A surface that mixes oily side chains with polar groups poses a chemical problem: a binder must cover the first without stripping water from the second and leaving them unpaired. The site considered here, on a bacterial 3-dehydroquinate dehydratase, was such a surface, built from helices and loops. The binder was an antibody Fv.

Target sequence: MKILVINGPNLNMLGKREPHIYGNATLDDLISFIKDTFRENFEIEFFQSNHEGEIIDKLHEASDIFDGVVINPGAFSHYSYAIYDAIKSININCVEVHISNIHQRQEEFRKKSVTAGACIGQISGFGFYGYILAINALVNSI

Starting antibody: VH: EVQLVESGGGLVQPGGSLRLSCAASGFDSSYYNMSWVRQAPGKGPEWVANIGTDGNNKHYVDSVKGRFTISRDNAKNSLYLQMNSLRAEDTAVYYCARIEYYFGYLDYWGQGTLVTVSS VL: DIQMTQSPSSLSASVGDRVTVTCRASEFVYNSVNWYQQKPGKAPKVLIYAAKRLQSGVPSRFSGSGSGTDFTLTISSLQPEDFATYYCQQNNLHRFTFGQGTKLEIK

In silico complex, binder last:
Amino acid sequence: MKILVINGPNLNMLGKREPHIYGNATLDDLISFIKDTFRENFEIEFFQSNHEGEIIDKLHEASDIFDGVVINPGAFSHYSYAIYDAIKSININCVEVHISNIHQRQEEFRKKSVTAGACIGQISGFGFYGYILAINALVNSI
Amino acid sequence: EVQLVESGGGLVQPGGSLRLSCAASGFDSSYYNMSWVRQAPGKGPEWVANIGTDGNNKHYVDSVKGRFTISRDNAKNSLYLQMNSLRAEDTAVYYCARIEYYFGYLDYWGQGTLVTVSS
Amino acid sequence: DIQMTQSPSSLSASVGDRVTVTCRASEFVYNSVNWYQQKPGKAPKVLIYAAKRLQSGVPSRFSGSGSGTDFTLTISSLQPEDFATYYCQQNNLHRFTFGQGTKLEIK
């Protein structure tokens, strides 16, 4: 079982931007938390990009390499039909994840995910545990 | 400095009502899920309720469903617990607590407010 | 709801001792277990989160281990300020439950 975890734009800035609001946890803390949780049970690869095209290329590559994808598209979730199409084009299941519950945000456009419809499901509002839940959902759906 | 200050506790008869308040300071509470936790005398903590950041996503322990309502006012940086149809077993110290953003543990607690339900 | 069962319910120990407290979840909770310390008349204070991660400002003599259903809090060398009650807590899926507590007393 081989799983790809994709983190979209600005997720490399966890723990750096507004730590007085969000605290100090970093992308490396997320990666280590996921690895600690699953240890040797799965092979998990991590990818982060701020570039829409790089995420699309990684998704295209994934269908030959991985059994499932967990994706946090960041802000691209709200408007990237290109990522939607990329997810639809591959033959492996994708689960979308958001750290916060995007449906509780103030701005209407930030509540919407255009990419979630291409995924087998969305997990939103469970912090870093959302990634754990997403991986478990893929394992049970494969 | 993060602070949570509960108020509104007191003595109330069974079947009565009480409204608890929690004033947050040192952080913007609108970014955090929030919790009420109670502790009966001589017992461990018991989770009571959680509320999401916009005030709509609420969860309760079964023993208080239909009687207690958690709410928040993000403009006032405040959290509330409306307690109706109070019972003797609701007697406890009630803590307001912040749910940490990434891992979901209770990283800051108030000092609590005592609710006593007695004839 | 997921029940959290702590063992032992109390124990006596001396300063300098190594102490272990265990916690078992009735269902699989991944790493969603936290440990709190409570002293009389005070609110609980988090020591360990996500099974093994040390909260900022907590001494390194505290450690956590386990995953799934079986979890352990260890104090490597007891200090006088460590005599308190310890609680485990699961936070899986927004319905939190606490263990019944382990009271650590001076021998």
């Amino acid at each position: 079982m081989k799983i790809l975890v994709i983190n979209g734009p600005n997720l490399n800035m966890l723990g750096k931007r507004e730590p007085h609001i969000y605290g100090n946890a970093t992308l490396d803390d997320l990666i280590s938390f996921i690895k600690d949780t699953f240890r040797e049970n799965f092979e998990i690869e991590f990818f982060q990009s701020n570039h829409e095209g790089e995420i699309i290329d990684k998704l295209h590559e994934a269908s030959d390499i991985f059994d499932g994808v967990v994706i946090n598209p960041g802000a691209f979730s709200h408007y990237s039909y290109a990522i939607y199409d990329a997810i639809k084009s591959i033959n492996i299941n994708c689960v979308e994840v958001h750290i916060s519950n995007i449906h509780q945000r103030q701005e209407e456009f930030r509540k919407k995910s255009v990419t979630a419809g291409a995924c087998i499901g969305q997990i939103s509002g469970f912090g870093f545990y959302g990634y754990i839940l997403a991986i478990n959902a893929l394992v049970n759906s494969i | 400095e993060v602070q949570l200050v509960e108020s509104g506790g007191g003595l109330v008869q069974p079947g009565g009502s009480l409204r608890l308040s929690c004033a947050a300071s040192g952080f913007d509470s609108s970014y955090y899920n929030m919790s009420w936790v109670r502790q009966a005398p001589g017992k461990g903590p018991e989770w009571v309720a959680n509320i999401g950041t916009d005030g709509n996503n609420k969860h309760y322990v079964d023993s208080v469903k239909g009687r207690f309502t958690i709410s928040r006012d993000n403009a006032k940086n405040s959290l509330y617990l409306q307690m109706n149809s109070l019972r003797a077993e609701d007697t406890a110290v009630y803590y307001c607590a912040r749910i940490e953003y990434y891992f979901g543990y209770l990283d800051y607690w108030g000092q609590g407010t005592l609710v006593t339900v007695s004839s | 709801d997921i029940q959290m069962t702590q063992s032992p319910s109390s124990l006596s120990a001396s300063v300098g001792d190594r102490v272990t407290v265990t916690c078992r979840a009735s269902e699989f909770v991944y790493n969603s277990v936290n440990w709190y310390q409570q002293k009389p008349g005070k609110a609980p204070k988090v020591l360990i989160y996500a099974a093994k991660r040390l909260q900022s400002g907590v001494p390194s003599r505290f450690s956590g281990s386990g995953s799934g259903t079986d979890f352990t809090l260890t104090i490597s060398s007891l200090q006088p300020e460590d005599f308190a009650t310890y609680y485990c807590q699961q936070n899986n899926l927004h319905r939190f439950t606490f263990g019944q507590g382990t009271k650590l007393e001076i021998k």

Every structure and binding outcome below was computed, and none was measured in the laboratory. H: and L: mark the antibody's heavy and light chains, numbered sequentially rather than by an antibody scheme, and residues without a prefix belong to the target. Each design was made from, and compared with, the template, meaning the best design up to that point.

The first design was L:Y30V + L:K52T. In CDR-L1, L:Tyr30 lay against Thr37, Ile132 and Asn136 and hydrogen-bonded to Asn136, while L:Lys52 in CDR-L2 formed a salt bridge with Asp36. Predicted binding was greatly reduced. Valine only grazed Thr37 and Ile132, and threonine found no lasting partner. Both shorter side chains apparently fell short of the target, though their shares of the loss could not be separated.

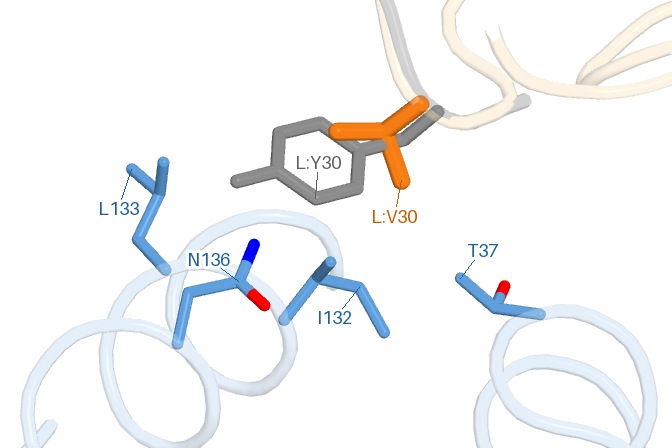
L:Y30V beside Thr37, Ile132, Leu133 and Asn136, with the old side chain gray, the new one orange and target residues blue. In every panel, a dashed line is a polar contact in that particular model; the text counts only contacts that most of the models share.

L:F96Y added a hydroxyl to a CDR-L3 ring that had no steady contact with the target. The edit was predicted to be harmless, without offering a gain, and the template stayed. Tyrosine made no steady contact either, so the hydroxyl probably had nothing to bind.

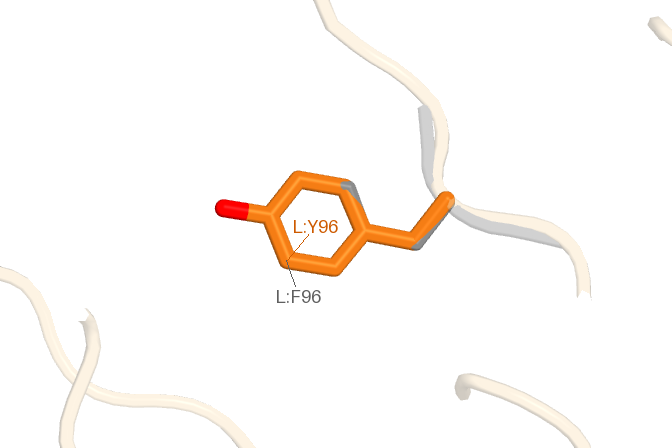
L:F96Y, with no target residue near enough to be drawn.

L:Y30F + L:S32A removed two hydroxyls from CDR-L1, where L:Tyr30 bonded to Asn136 and L:Ser32 rested on Tyr129. Predicted binding improved, and this design became the template. Phenylalanine kept all three packing partners without the hydrogen bond, and alanine stayed on Tyr129. Elsewhere, H:Phe103 gained contact with Tyr129 and L:Arg53 with Phe33. Less polar side chains may have suited this largely hydrophobic patch, but neither edit could be credited alone.

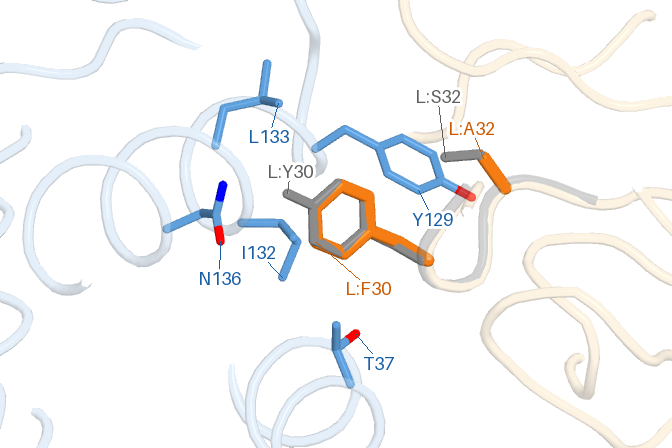
L:Y30F + L:S32A among Thr37, Tyr129, Ile132, Leu133 and Asn136.

H:Y31W + H:G52S enlarged two residues: H:Tyr31 in CDR-H1, which leaned on Ile21 and Tyr22, and H:Gly52 in CDR-H2, which just brushed Gln104. The pair was predicted to be harmful. Tryptophan kept the same partners and serine hydrogen-bonded to Gln104, but the backbones of H:Thr53 and H:Asp54 lost their bonds to that residue. A salt bridge from L:Arg53 to Asp36 also disappeared. The new hydrogen bond may have come at the expense of a better arrangement, although tryptophan could have contributed to the loss.

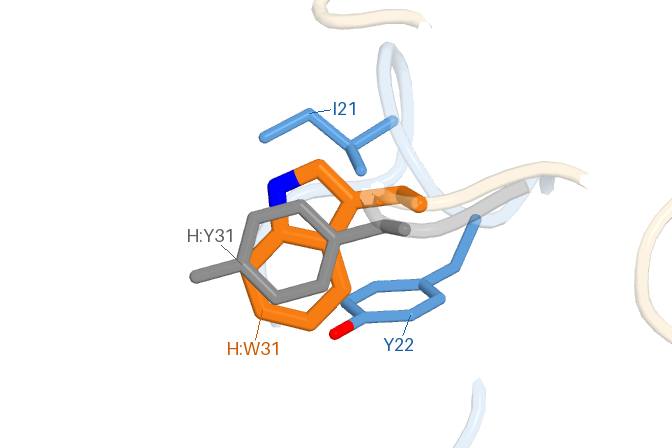
H:Y31W next to Ile21 and Tyr22.

H:Y101H + H:F103L altered two rings in CDR-H3. H:Tyr101 touched Tyr22, Ile99 and Ser100, and H:Phe103 touched Phe33, Phe128 and Tyr129. Predicted binding fell sharply. The antibody could not be placed on the target with confidence, so there were no reliable new contacts to interpret.

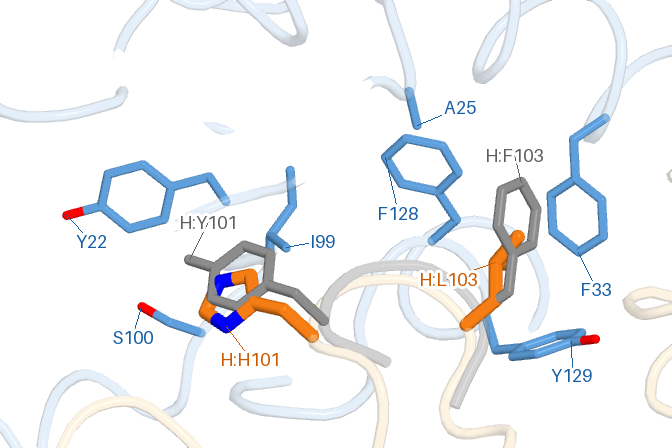
H:Y101H + H:F103L with Tyr22, Phe33, Ile99, Ser100, Phe128 and Tyr129.

H:G104L put a side chain on a CDR-H3 glycine that had no stable target contact. It was predicted to be helpful and was carried into the template. Leucine packed against Phe126, while a hydrogen bond from the L:Asn31 backbone to Tyr129 was lost. Covering more of an aromatic ring with a nonpolar side chain probably outweighed that cost.

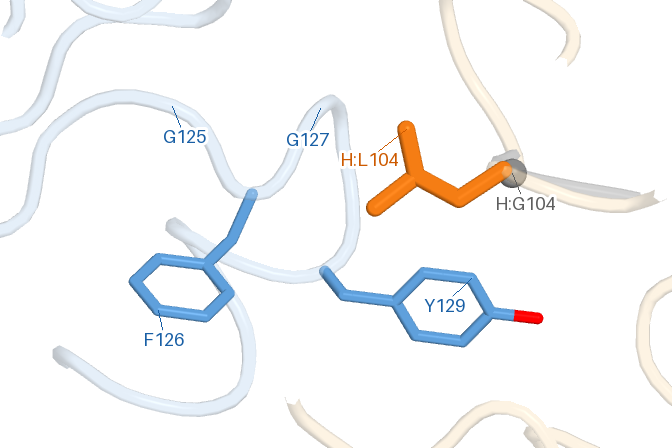
H:G104L near Gly125, Phe126, Gly127 and Tyr129.

H:F103H replaced the ring that met Phe33, Phe128 and Tyr129 with a smaller, polar one. Predicted binding was reduced. Histidine still reached both phenylalanines but no longer Tyr129. Its ring nitrogens, which favor water or hydrogen-bond partners, were probably ill suited to this aromatic cluster.

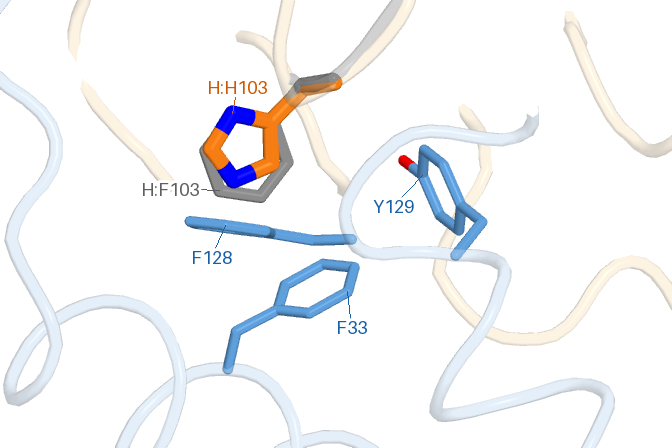
H:F103H facing Phe33, Phe128 and Tyr129.

L:N91F introduced a ring in CDR-L3, where L:Asn91 had only skimmed Tyr129. Predicted binding was essentially unchanged, and the edit was not kept. Phenylalanine did pack on Tyr129, but L:Arg53 lost its salt bridge with Asp36. The two changes may have offset each other, or both may have mattered little.

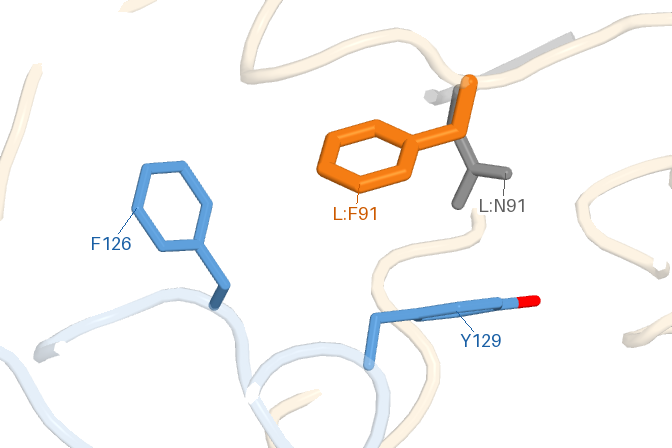
L:N91F beside Phe126 and Tyr129.

H:Y101K exchanged the tyrosine lying on Tyr22, Ile99 and Ser100 for a flexible, charged residue. This was predicted to be harmless, and the template remained as it was. Lysine held only Tyr22, while H:Leu104 picked up Tyr129. The contacts with Ile99 and Ser100 thus seemed dispensable, perhaps because the carbon chain of lysine could still cover Tyr22.

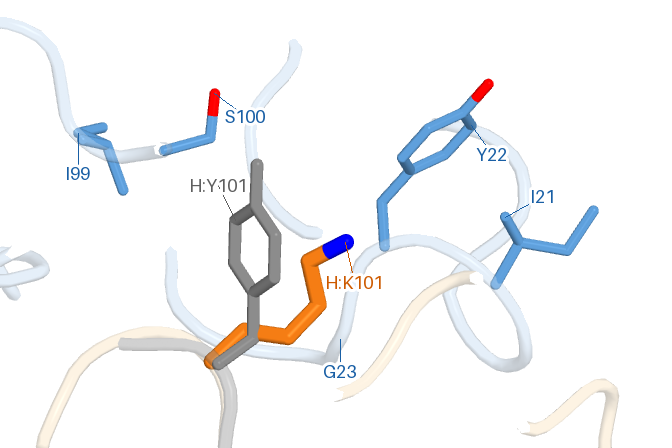
H:Y101K with Ile21, Tyr22, Gly23, Ile99 and Ser100.

H:F103L was then made alone, at the position touching Phe33, Phe128 and Tyr129. It was predicted to be very harmful. Leucine touched the same three residues, so the list of partners did not explain the drop. Since histidine had also fared poorly, the position probably needed a ring that was both flat and nonpolar. This edit could have been enough to account for the earlier loss with H:Y101H + H:F103L.

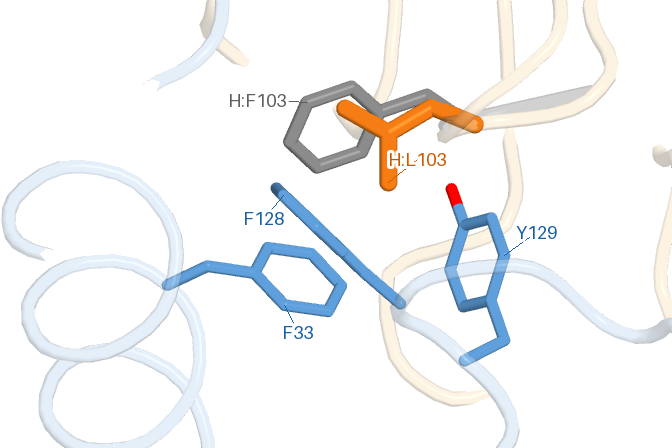
H:F103L amid Phe33, Phe128 and Tyr129.

H:Y102W + H:F103L paired that leucine with a larger ring next door. H:Tyr102 packed against Leu14, Tyr22, Gly23, Ala25, Ile99 and Phe128, hydrogen-bonded to the backbone of Tyr22, and shared a backbone-to-backbone bond with Phe128. Predicted binding was again much reduced. Tryptophan preserved all of these but the Gly23 contact, leucine kept the aromatic trio, and H:Tyr101 lost Ile99 and Ser100. Because leucine alone had been so costly, the result showed only that tryptophan did not rescue it.

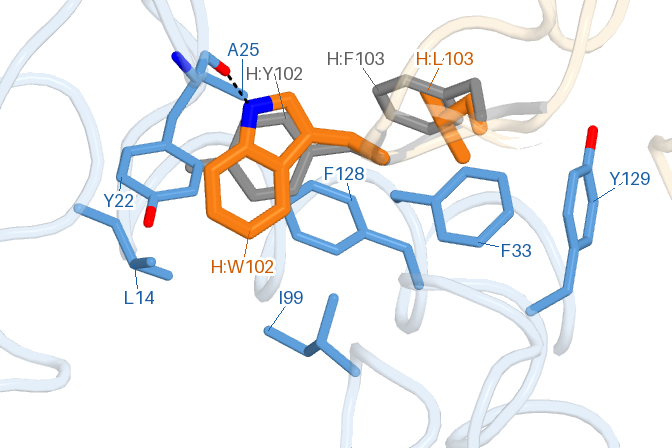
H:Y102W + H:F103L with Leu14, Tyr22, Ala25, Phe33, Ile99, Phe128 and Tyr129.

L:R53Y changed a CDR-L2 arginine that hydrogen-bonded to Ser32, lay on Phe33 and formed a salt bridge with Asp36. Predicted binding stayed about level, so arginine was retained. Tyrosine kept the Phe33 contact and offered Asp36 a hydrogen bond. A positive charge appeared unnecessary here when another side chain could both pack and donate a bond.

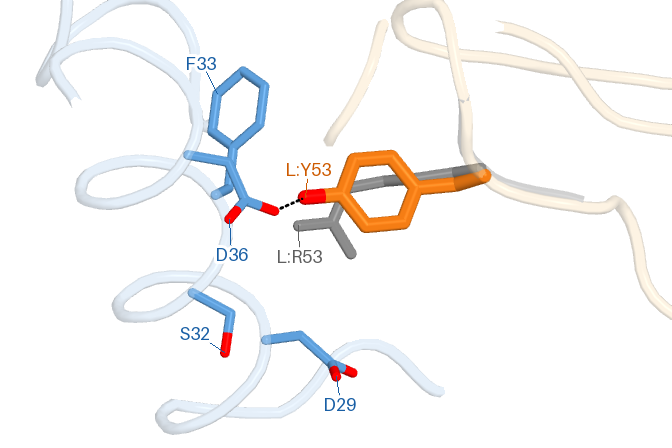
L:R53Y alongside Asp29, Ser32, Phe33 and Asp36.

H:Y102F + L:F30M took the hydroxyl from H:Tyr102, which bonded to the Tyr22 backbone, and the ring from L:Phe30, which in this template touched Ile132 and Asn136. Together they were predicted to be harmless, and neither was adopted. H:Phe102 kept the packing and the Phe128 backbone bond but lost the bond to Tyr22. L:Met30 settled against Tyr129, Ile132 and Leu133. Both replacements looked tolerable, though a gain from one could have masked a loss from the other.

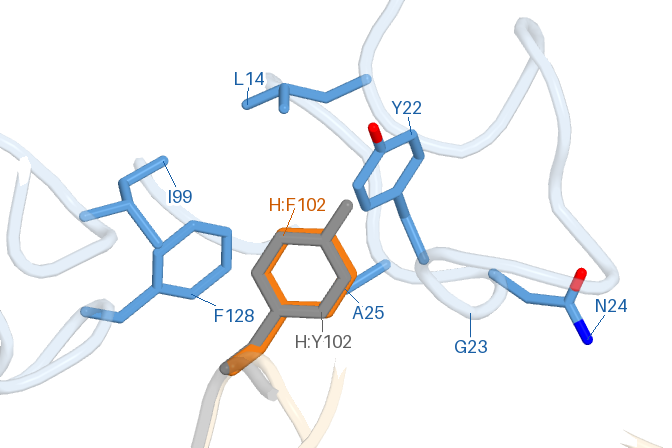
H:Y102F with Leu14, Tyr22, Gly23, Asn24, Ala25, Ile99 and Phe128.

H:Y102N put a short amide in place of the ring that spanned Leu14, Tyr22, Gly23, Ala25, Ile99 and Phe128. Predicted binding was about the same, and the template stood. Asparagine packed only on Ala25 and Phe128, yet the hydrogen bonds to the Tyr22 and Phe128 backbones both survived. The broad packing of the ring was evidently not essential, at least with those bonds in place.

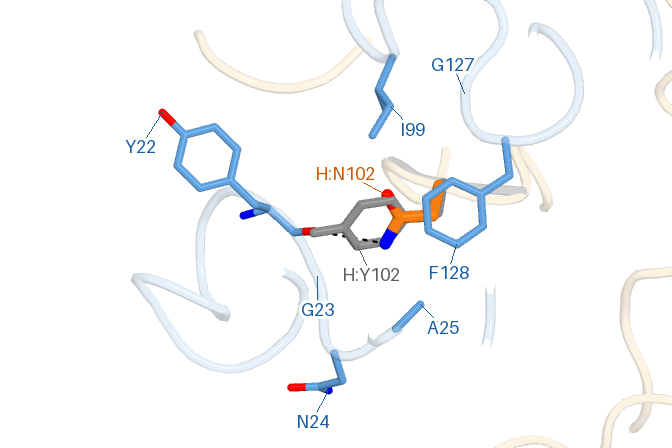
H:Y102N near Tyr22, Gly23, Asn24, Ala25, Ile99 and Phe128.

H:Y102Q replaced the same tyrosine, with its wide packing and two bonds to target backbone, with an amide one carbon longer. Predicted binding was improved, and glutamine entered the template. It hydrogen-bonded to the backbones of Tyr22, Asn24 and Ala25, packed on Tyr22, Gly23, Ala25 and Phe128, and retained the Phe128 backbone bond. H:Phe103 also reached Ala25, although L:Arg53 lost its links to Ser32 and Asp36. The extra length probably let the amide, both a donor and an acceptor, satisfy loop backbone groups that asparagine could not reach.

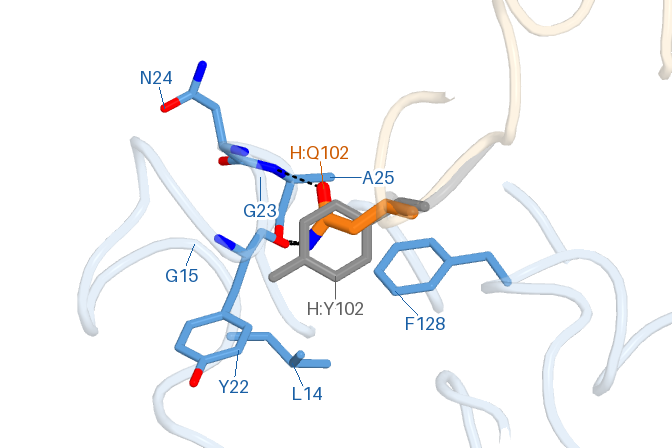
H:Y102Q with Leu14, Tyr22, Gly23, Asn24, Ala25 and Phe128.

H:Y31W + H:Q102V changed the tyrosine on Ile21 and Tyr22 and the glutamine bonded to the loop from Tyr22 to Ala25. The combination was predicted to be strongly harmful. Tryptophan again kept the same partners. Valine held Ala25, Phe128 and the Phe128 backbone bond but made none of the three loop bonds, and H:Phe103 lost Ala25. Small gains by L:Lys52 on Asp36 and L:Arg53 on Ser32 did not compensate. Unpaired loop backbone was a plausible cause, but H:Y31W had appeared in another weaker design and was never tested alone.

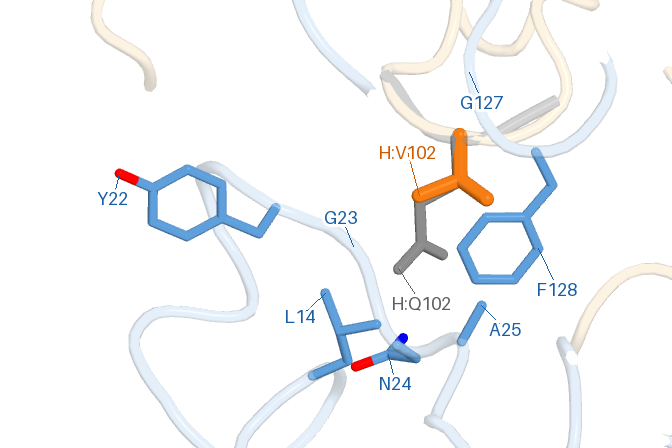
H:Q102V beside Leu14, Tyr22, Gly23, Asn24, Ala25 and Phe128.

The best design overall carried L:Y30F + L:S32A + H:G104L + H:Y102Q. Its interface was modelled with confidence, and its predicted binding was greatly improved over the start.

Final antibody: VH: EVQLVESGGGLVQPGGSLRLSCAASGFDSSYYNMSWVRQAPGKGPEWVANIGTDGNNKHYVDSVKGRFTISRDNAKNSLYLQMNSLRAEDTAVYYCARIEYQFLYLDYWGQGTLVTVSS VL: DIQMTQSPSSLSASVGDRVTVTCRASEFVFNAVNWYQQKPGKAPKVLIYAAKRLQSGVPSRFSGSGSGTDFTLTISSLQPEDFATYYCQQNNLHRFTFGQGTKLEIK

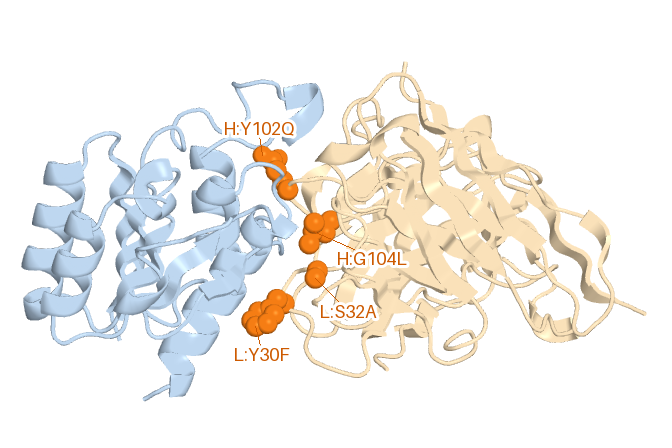
The final complex, with the target pale blue, the antibody pale orange and the side chains that differ from the start as orange spheres.

The predictions favored a CDR-H3 in which neighboring residues did different jobs: phenylalanine at H:103 against Phe33, Phe128 and Tyr129, leucine at H:104 over Phe126, and glutamine at H:102 to pair with the backbone of Tyr22, Asn24 and Ala25. In CDR-L1 they favored a sizable nonpolar side chain at L:30 against Ile132, together with alanine at L:32 on Tyr129. The best design also kept H:Tyr31 and H:Tyr32 on Ile21, the bonds from H:Thr53 and H:Asp54 to Gln104, L:Lys52 paired with Asp36, and L:Leu93 on Phe126 and Leu133. Positions H:101, L:53, L:91 and L:96 each accepted a substitution with no clear predicted gain or loss.

The clearest things to avoid were leucine and histidine at H:103. The predictions also disfavored, though only as pairs, shortening L:30 and L:52, and combining tryptophan at H:31 with serine at H:52 or valine at H:102. Overall, they favored nonpolar cover for the target's aromatic cluster and a polar group long enough to reach its loop backbone.